A minibinder against PsbP from Flavobacteriales

The binder covered an open stretch of β-sheet on the PsbP protein from Flavobacteriales, along with its bordering loops. The strands offered aromatic and aliphatic side chains among glycines and polar residues, while the loops carried several charges. All structures and binding outcomes here were computed, and none was measured.

Target: MFHKNILLILFFTTLFSCSEKQFSFENYANYPVKFAKENFFYPNNEFEIFLPLNWESKIENYEDNDEIILGLDAFSKPDDENFIHGISIQKTKPFSLKKDLKSEYDYFIEKINQKASLEIIDSGKTDFLTNEAYFIHSKSNSGNYGELEMITIITKSSSDNNYFYLNAGASRTKELNKNMSMMLSCLKTFKQNN

Starting binder, 79 residues: SLKEAVKETASGGFNVKNYAKLLEAFIEVVEDSDPTDDEVEELIDELMEMLDKIFDESAFVKSMRRYSLKEAAKKVKNR

The two are predicted to dock like this:
């Protein structure tokens, strides 16, 4: 019988989620965190980004998705409750018919709004990156262990008519603010080469 | 029991409670069957296929879930 262990796990995750105050995108982006990091150079110098030291990183082509041209996933080590958090950089073909940055953003907002399990916390234009960008701050009511909070930043490729989606995702644990802020600190170092 | 956990997720929604039950059921299968690494991958593939029929999650979220399952299995097999 596992109901005691399940109840204890659910109890802990609920307490951790309720104990953390919701940061805005701006709060996460400006929250100071110290951590060791190292520069990762994507093949053919497509882009570079600093990633937390000792994270597992993987070039991820998403072979089942023709719209994703190239990608990088990077994941934390699991904590004692098996929670993970991670970064994903994806270069994609345009999803929108109009093929401009605002239309890509509008398309993404529309897709999130079609999913009952997702809730937009905030979204809009941002100066987070050097180039024009939009952000979407959302949470999943049915996400990974510990309810998933997501930040996605969309910007146009400087070398072609494609788009970069910069993703940070974390469970809503006690460490959410530190984990999300660390990941945004890394995403801020995203640099397209060309 | 893993199929039962997936069924509860489908009927009750994919949330913290249902995912915790799913992870516990997965861990129990790994503990009970002591699978090879290839068998773990097959188990994860089957589970991800069942979840894909229920939920329309982004590629990144699916990648995170697969990684989480792989790490949970490693932890059980290593003790």
């Amino acid at each position: 019988m596992f109901h005691k262990n399940i109840l204890l796990i659910l109890f802990f995750t609920t307490l951790f989620s309720c104990s953390e105050k919701q940061f805005s995108f701006e709060n996460y982006a400006n929250y100071p965190v110290k951590f060791a990091k190292e520069n990762f150079f994507y093949p053919n110098n497509e882009f570079e980004i600093f990633l937390p030291l000792n994270w597992e990183s993987k070039i991820e082509n998403y072979e089942d998705n023709d719209e994703i041209i190239l990608g990088l996933d990077a994941f934390s080590k699991p904590d004692d409750e098996n929670f993970i958090h991670g970064i994903s950089i994806q270069k994609t073909k345009p999803f929108s018919l109009k093929k401009d940055l605002k239309s890509e953003y509008d398309y993404f907002i529309e897709k999130i709004n079609q999913k009952a399990s997702l809730e937009i916390i905030d979204s809009g234009k941002t100066d987070f990156l050097t180039n024009e960008a939009y952000f979407i701050h959302s949470k999943s009511n049915s996400g990974n262990y510990g309810e998933l909070e997501m930040i996605t930043i969309i910007t146009k490729s400087s070398s072609d008519n494609n788009y970069f989606y910069l993703n940070a995702g974390a469970s809503r644990t006690k460490e959410l603010n530190k984990n999300m802020s660390m990941m945004l600190s890394c995403l801020k170092t995203f640099k397209q080469n060309n | 029991s893993l199929k039962e956990a997936v069924k509860e997720t489908a009927s009750g929604g994919f949330n913290v409670k249902n995912y915790a039950k799913l992870l516990e059921a997965f861990i129990e299968v790994v503990e009970d069957s002591d699978p090879t690494d290839d068998e773990v991958e097959e188990l994860i593939d089957e589970l991800m296929e069942m979840l894909d029929k229920i939920f329309d999650e982004s590629a990144f979220v699916k990648s995170m879930r697969r990684y989480s399952l792989k790490e949970a299995a490693k932890k059980v097999k290593n003790r």

At the start, the binder's fourth helix lay across the sheet, with its Phe60 against target Phe75, Gly86, Ile87, Ser88, Met150 and Asn167. Binder Phe14, Val16 and Tyr19 met the target loop running from Ser142 to Gly146. Each candidate was made from the baseline, the best design up to that point.

Candidate 1. Predicted affinity after F14A and K75R improved, and both edits were kept. Binder Phe14 had rested on target Ser142 and Gly143, and the smaller alanine also reached Asn141 and Gly146. On helix 4, binder Lys75 had only grazed the target, whereas arginine hydrogen-bonded to Asn82 and the Pro78 backbone. Its broad guanidinium group may suit that polar loop, though either edit could have supplied the gain.

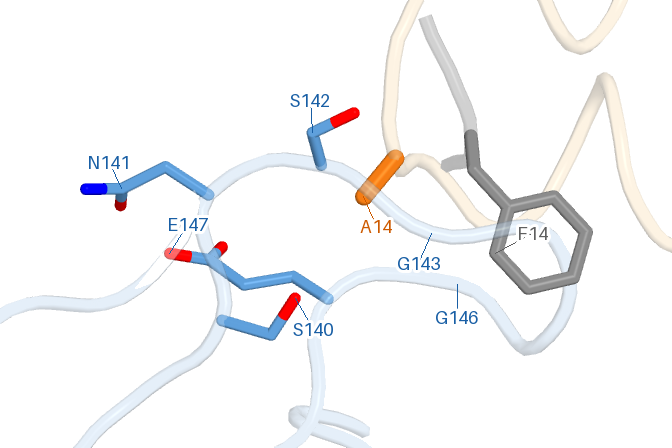
F14A near target Asn141, Ser142 and Gly146, with the old binder laid onto the new pose (old side chain gray, new orange, target residues blue). In every panel, a dashed line is a polar contact in that particular model; a bond that most other predictions lack is treated as absent in the text.

Candidate 2. The A14P and R75E variant was a worse predicted binder than the baseline. Proline at binder position 14 retained only target Ser142, and binder Glu75 lost the arginine's bonds to target Pro78 and Asn82. Proline restricts the backbone and glutamate cannot donate to a carbonyl, so both edits were plausible liabilities.

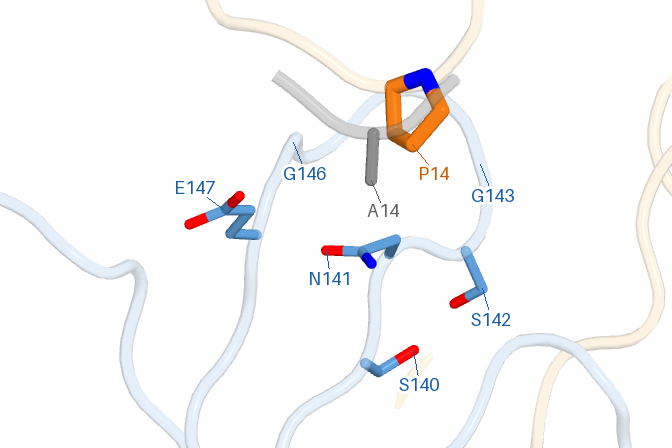
A14P beside target Asn141, Ser142 and Gly143.

Candidate 3. The N15E and E57R variant was predicted to perform on par with the baseline and was not kept. Both binder loop residues had merely brushed the target, Asn15 near Gly146 and Glu57 near Gly143, and neither replacement found a steady partner. The pose shifted, trading some contacts for others. These side chains probably contributed little at this stage.

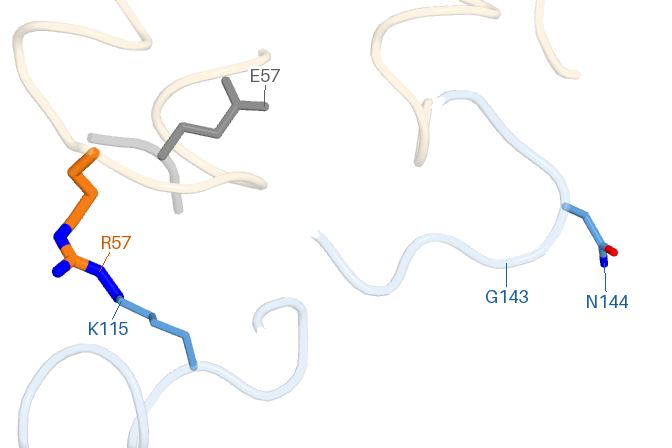
E57R with target Lys115, Gly143 and Asn144.

Candidate 4. Modelled affinity fell after A14Y and S63H. Binder Tyr14 reached target Glu147 but gave up the alanine's contacts with Gly143 and Gly146. On helix 4, His63 preserved the serine's hydrogen bond to target Asp73. Binder Leu51, Phe55 and Arg65 lost contacts with target Ser142 or Asn144, suggesting that the added bulk disturbed the fit along that loop.

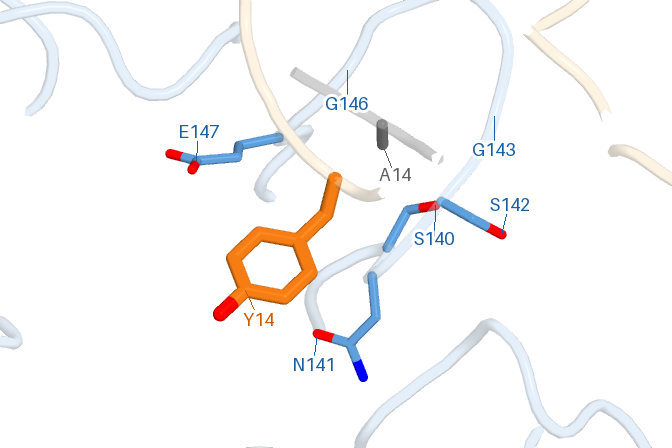
A14Y beside target Asn141, Ser142 and Glu147.

Candidate 5. The E57R and F60H variant was a far worse predicted binder than the baseline. No reliable pose emerged, so new contacts could not be read. Since E57R had been tolerated in candidate 3, suspicion fell on binder position 60, where a smaller, polar ring replaced the phenylalanine lying against target Phe75, Ile87 and Met150.

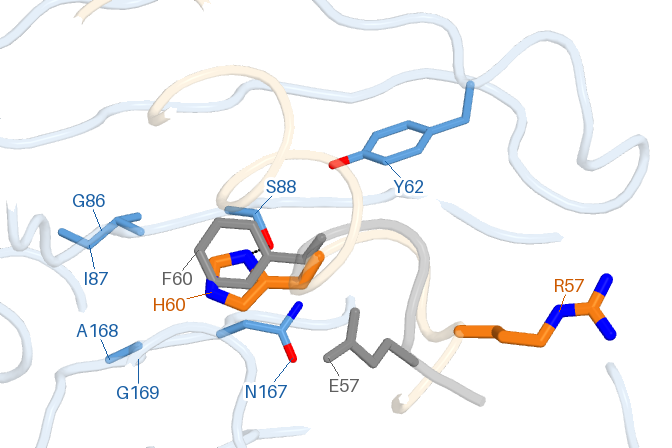
F60H and E57R, with target Gly86, Ile87, Ser88 and Asn167.

Candidate 6. The A20K and S68Q variant was predicted to outperform the baseline and replaced it. Binder Ala20, on helix 2, had lacked a steady contact, but lysine lay against target Phe83 and formed a salt bridge with Glu81. Binder Gln68 kept the serine's packing on target Ile84 and Tyr145 and added a hydrogen bond to the Asn82 backbone. Both longer side chains seemed to reach polar partners that the short ones could not.

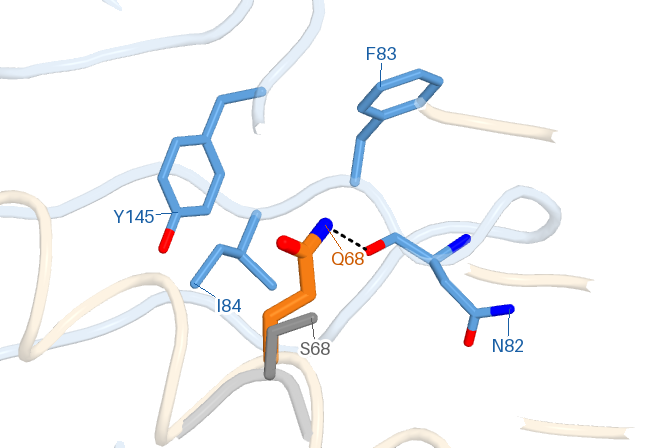
S68Q among target Asn82, Phe83, Ile84 and Tyr145.

Candidate 7. Predicted affinity dropped sharply after F60H and Q68G. Binder His60 hydrogen-bonded to target Ser88 but lost the phenylalanine's packing on Phe75, Gly86, Met150 and Asn167. Binder Gly68 gave up the bond to target Asn82 and scarcely reached Ile84. The new hydrogen bond was apparently poor compensation, and glycine may also have weakened the helix.

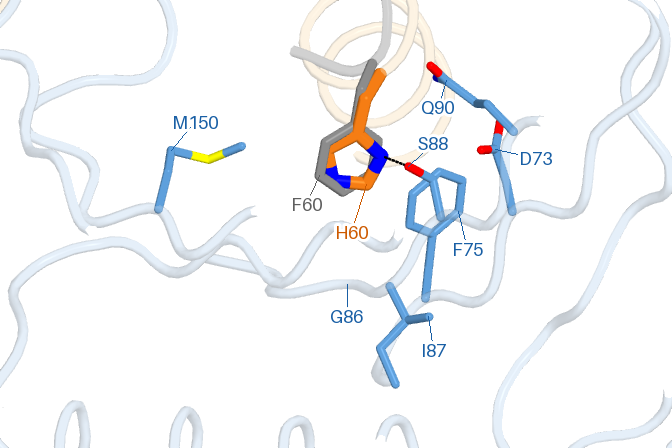
F60H with target Phe75, Ile87, Ser88 and Met150.

Candidate 8. The A14L and A59K variant was a better predicted binder than the baseline, and both edits were carried forward. Binder Leu14 exchanged the alanine's packing on target Asn141 to Gly143 for a main-chain hydrogen bond with Glu147, a residue that binder Val16 and Tyr19 now also touched. Binder Lys59 kept the alanine's contact with target Tyr62 and extended to Asn65. The gain may have come from the reseated loop, the lysine's reach toward an acidic edge, or both.

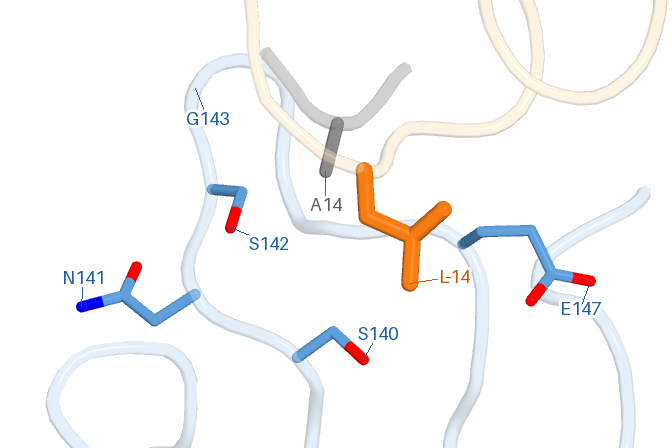
A14L beside target Ser142, Gly143 and Glu147.

Candidate 9. The Y67H and A72L variant was predicted to perform better than the baseline and took its place. Binder His67 stayed on target Glu56 and Phe75 but lost the tyrosine's contact with Ile84 and its bond to the Ser76 backbone. Binder Leu72 added target Pro78 to the alanine's contact with Asn82, and binder Val16 gained a main-chain bond with target Tyr145. Leucine against the proline ring was a plausible benefit, while the contacts showed no advantage for histidine.

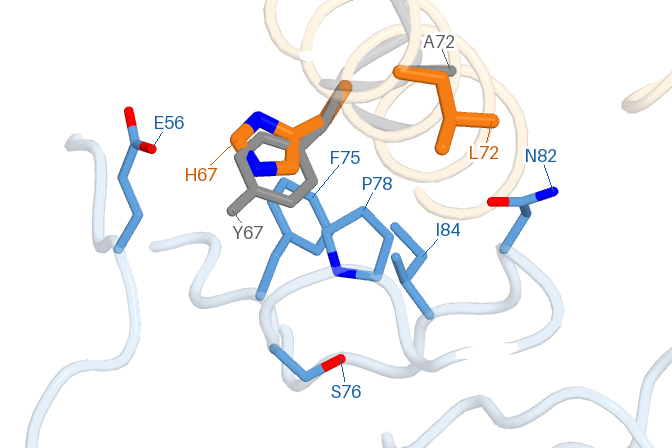
Y67H and A72L with target Glu56, Phe75, Pro78 and Asn82.

Candidate 10. Computed affinity was greatly reduced after K20F and R65L, and the model found no dependable pose. In the baseline, binder Lys20 formed a salt bridge with target Glu81, and binder Arg65 with target Glu147. Hydrophobic replacements could supply neither, which suggested that at least one of these charge pairs mattered.

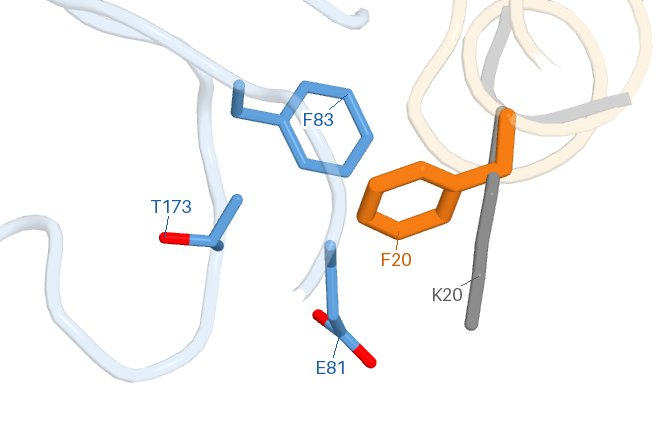
K20F near target Glu81 and Phe83, with the variant laid onto the earlier design's pose.

Candidate 11. The V16H and Y19H variant was expected to bind far worse than the baseline. Both histidines, on binder helix 2, still touched target Phe83. His16 lost the valine's packing on target Arg172 and traded its main-chain bond with Tyr145 for one to Glu147, while His19 lost the tyrosine's contact with Glu147. The binder's Arg65 salt bridge also disappeared. Polar imidazoles probably fitted poorly between these target loops.

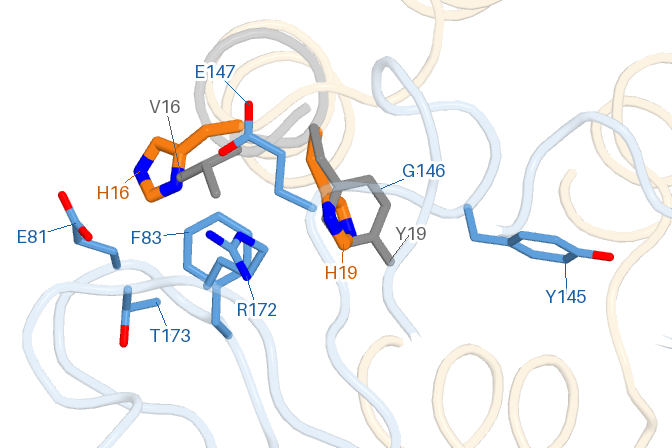
V16H and Y19H with target Phe83, Tyr145, Glu147 and Arg172.

Candidate 12. The K59E and M64I variant was predicted to perform far below the baseline. Binder Lys59 had been paired with target Asp64, and glutamate lost that salt bridge and most of the contact with Tyr62 and Asn65. Binder Ile64 kept target Phe75 and Gly169 but lost the methionine's reach to Ile84 and His85. Charge repulsion and a stiffer, branched side chain were both possible causes.

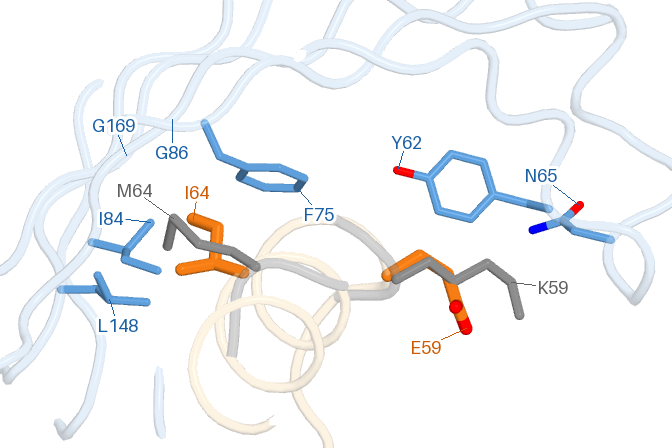
M64I and K59E with target Tyr62, Asn65, Phe75 and Ile84.

Candidate 13. Predicted affinity fell steeply after S63W and L72D. Binder Trp63 kept the serine's hydrogen bond to target Asp73 and added packing on Phe75 and Gly86, while binder Asp72 lost the leucine's contact with target Pro78. The pose shifted, and binder positions 14 to 16 lost contacts. The indole may have displaced the helix, or aspartate may have been unwelcome beside an acidic loop.

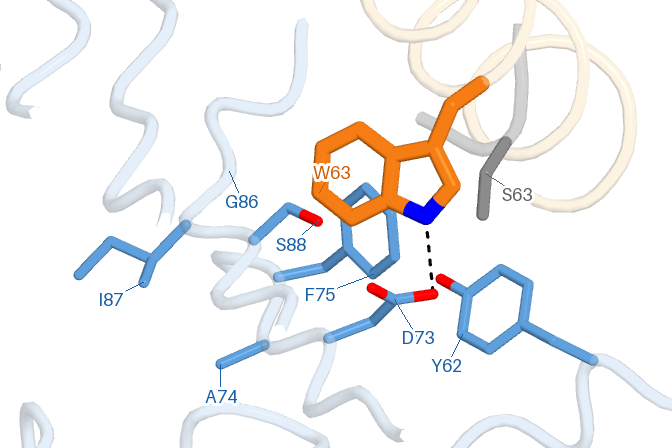
S63W with target Asp73, Phe75 and Gly86.

Candidate 14. The L23I and R75N variant was a much weaker predicted binder than the baseline. On helix 2, binder Ile23 kept target Asn82 but lost the leucine's contact with Phe83. Binder Asn75 barely reached target Pro78 and lacked the arginine's bond to its backbone. Each replacement seemed to fall short of the same target loop.

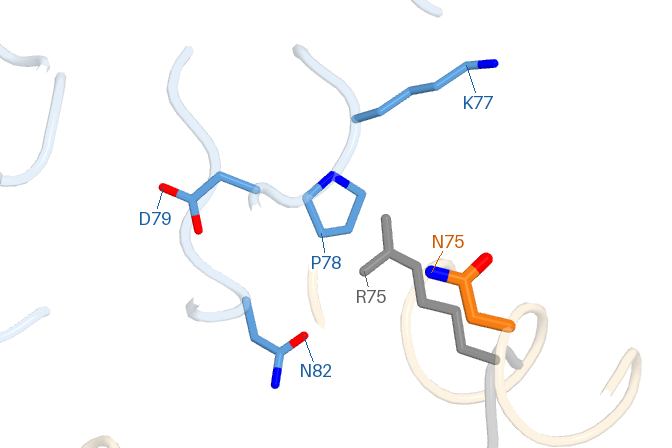
R75N near target Pro78, Asp79 and Asn82.

Candidate 15. The N15F and V16T variant was predicted to perform far worse than the baseline. Binder Phe15 left the asparagine's partner, target Tyr145, and spread over Ser142 to Asn144 and Gly146. Binder Thr16 kept target Phe83 but lost Arg172 and the main-chain bond with Tyr145. Binder Leu14 also lost its bond with target Glu147, so the extra packing seemed to come at the expense of backbone pairing.

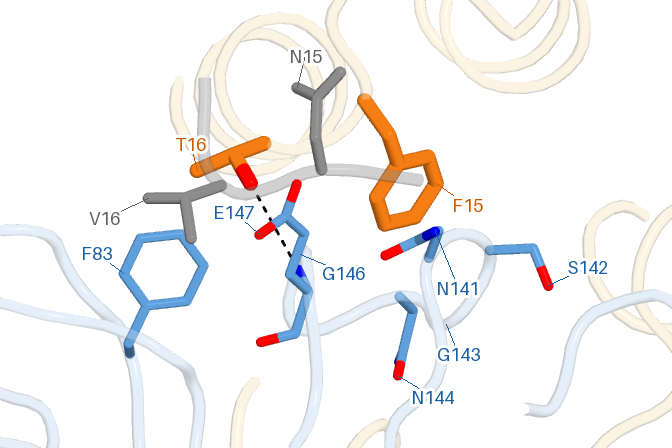
V16T and N15F with target Phe83, Ser142, Asn144 and Gly146.

Candidate 16. Modelled affinity was much reduced after Q68K and L72I. Binder Lys68 still touched target Ile84 but lacked the glutamine's bond to the Asn82 backbone, and binder Ile72 lost the leucine's contact with target Pro78. The pose moved, and binder positions 14 to 16 lost contacts too. A looser hold at this end of helix 4 may have unsettled the wider interface.

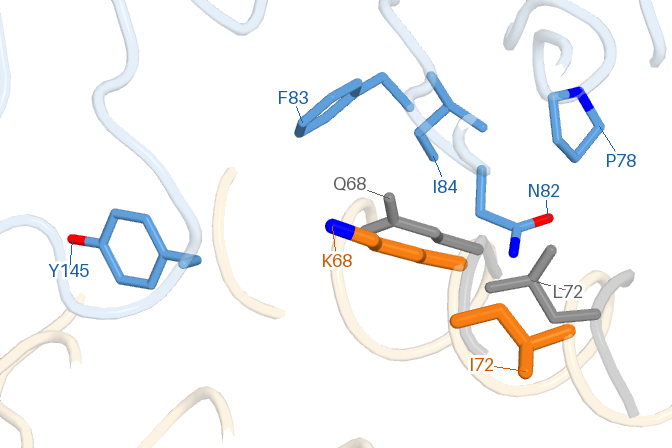
Q68K and L72I with target Pro78, Asn82 and Ile84.

Candidate 17. The F60H and E71L variant was a far poorer predicted binder than the baseline. Binder Leu71 kept the glutamate's contact with target Pro78 and removed a like-charge approach to target Glu56, which would ordinarily help. Binder His60, however, retained only target Asn167 from the phenylalanine's broad footprint. F60H was never tried alone, but it accompanied a large loss with each partner edit, making it the likelier cause.

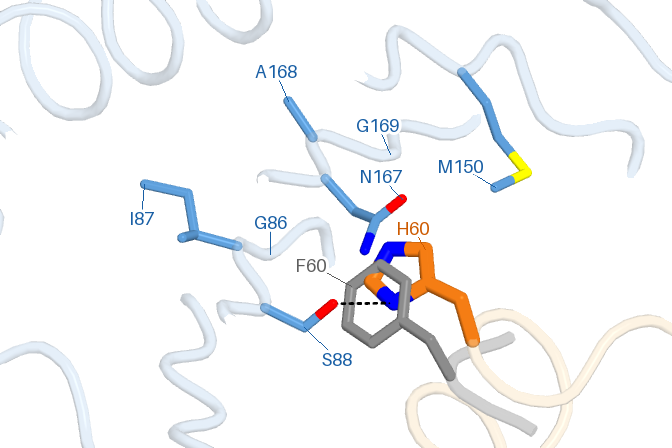
F60H with target Ile87, Ser88, Met150 and Asn167.

The best design overall was candidate 9, which differed from the start by F14L, A20K, A59K, Y67H, S68Q, A72L and K75R. It was predicted to bind far better than the starting design, and its interface was modelled with confidence.

Final binder: SLKEAVKETASGGLNVKNYKKLLEAFIEVVEDSDPTDDEVEELIDELMEMLDKIFDESKFVKSMRRHQLKELAKRVKNR

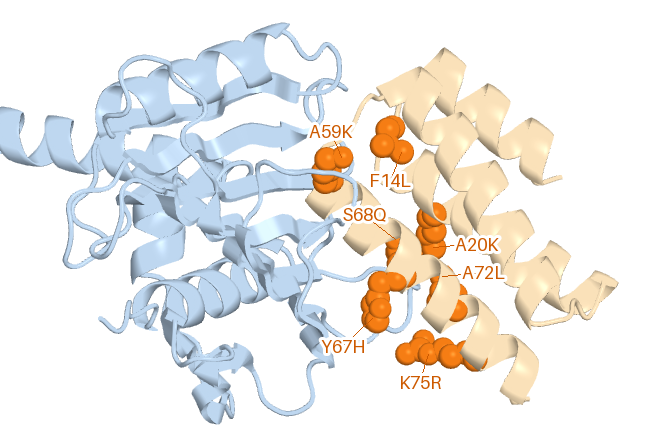
The final complex, with the target pale blue, the binder pale orange and the side chains that differ from the start as orange spheres.

Because edits came in pairs, the preferences of individual positions remained inferences. On the sheet, the predictions favored a hydrophobic center: binder Phe60 against target Phe75, Ile87 and Met150, flanked by a flexible Met64 and a small, polar Ser63 bonded to target Asp73. Around that center they favored positive charge facing the target's acids, with binder Lys20 at Glu81, Lys59 at Asp64 and Arg65 at Glu147.

Along the target loop from Pro78 to Ile84, the favored binder side chains had reach: Gln68 and Arg75 to donate hydrogen bonds to the backbone, and Leu23 and Leu72 to pack on Phe83 and Pro78. At the other loop, the predictions favored binder Leu14 and Val16 pairing through their main chains with target Glu147 and Tyr145, with binder Tyr19 resting on target Phe83.

The changes to avoid, by these predictions, were histidine at binder positions 16, 19 or 60, proline or aromatic rings at 14, bulky rings at 15 or 63, isoleucine at 23, 64 or 72, and loss of the salt-bridging positive charges.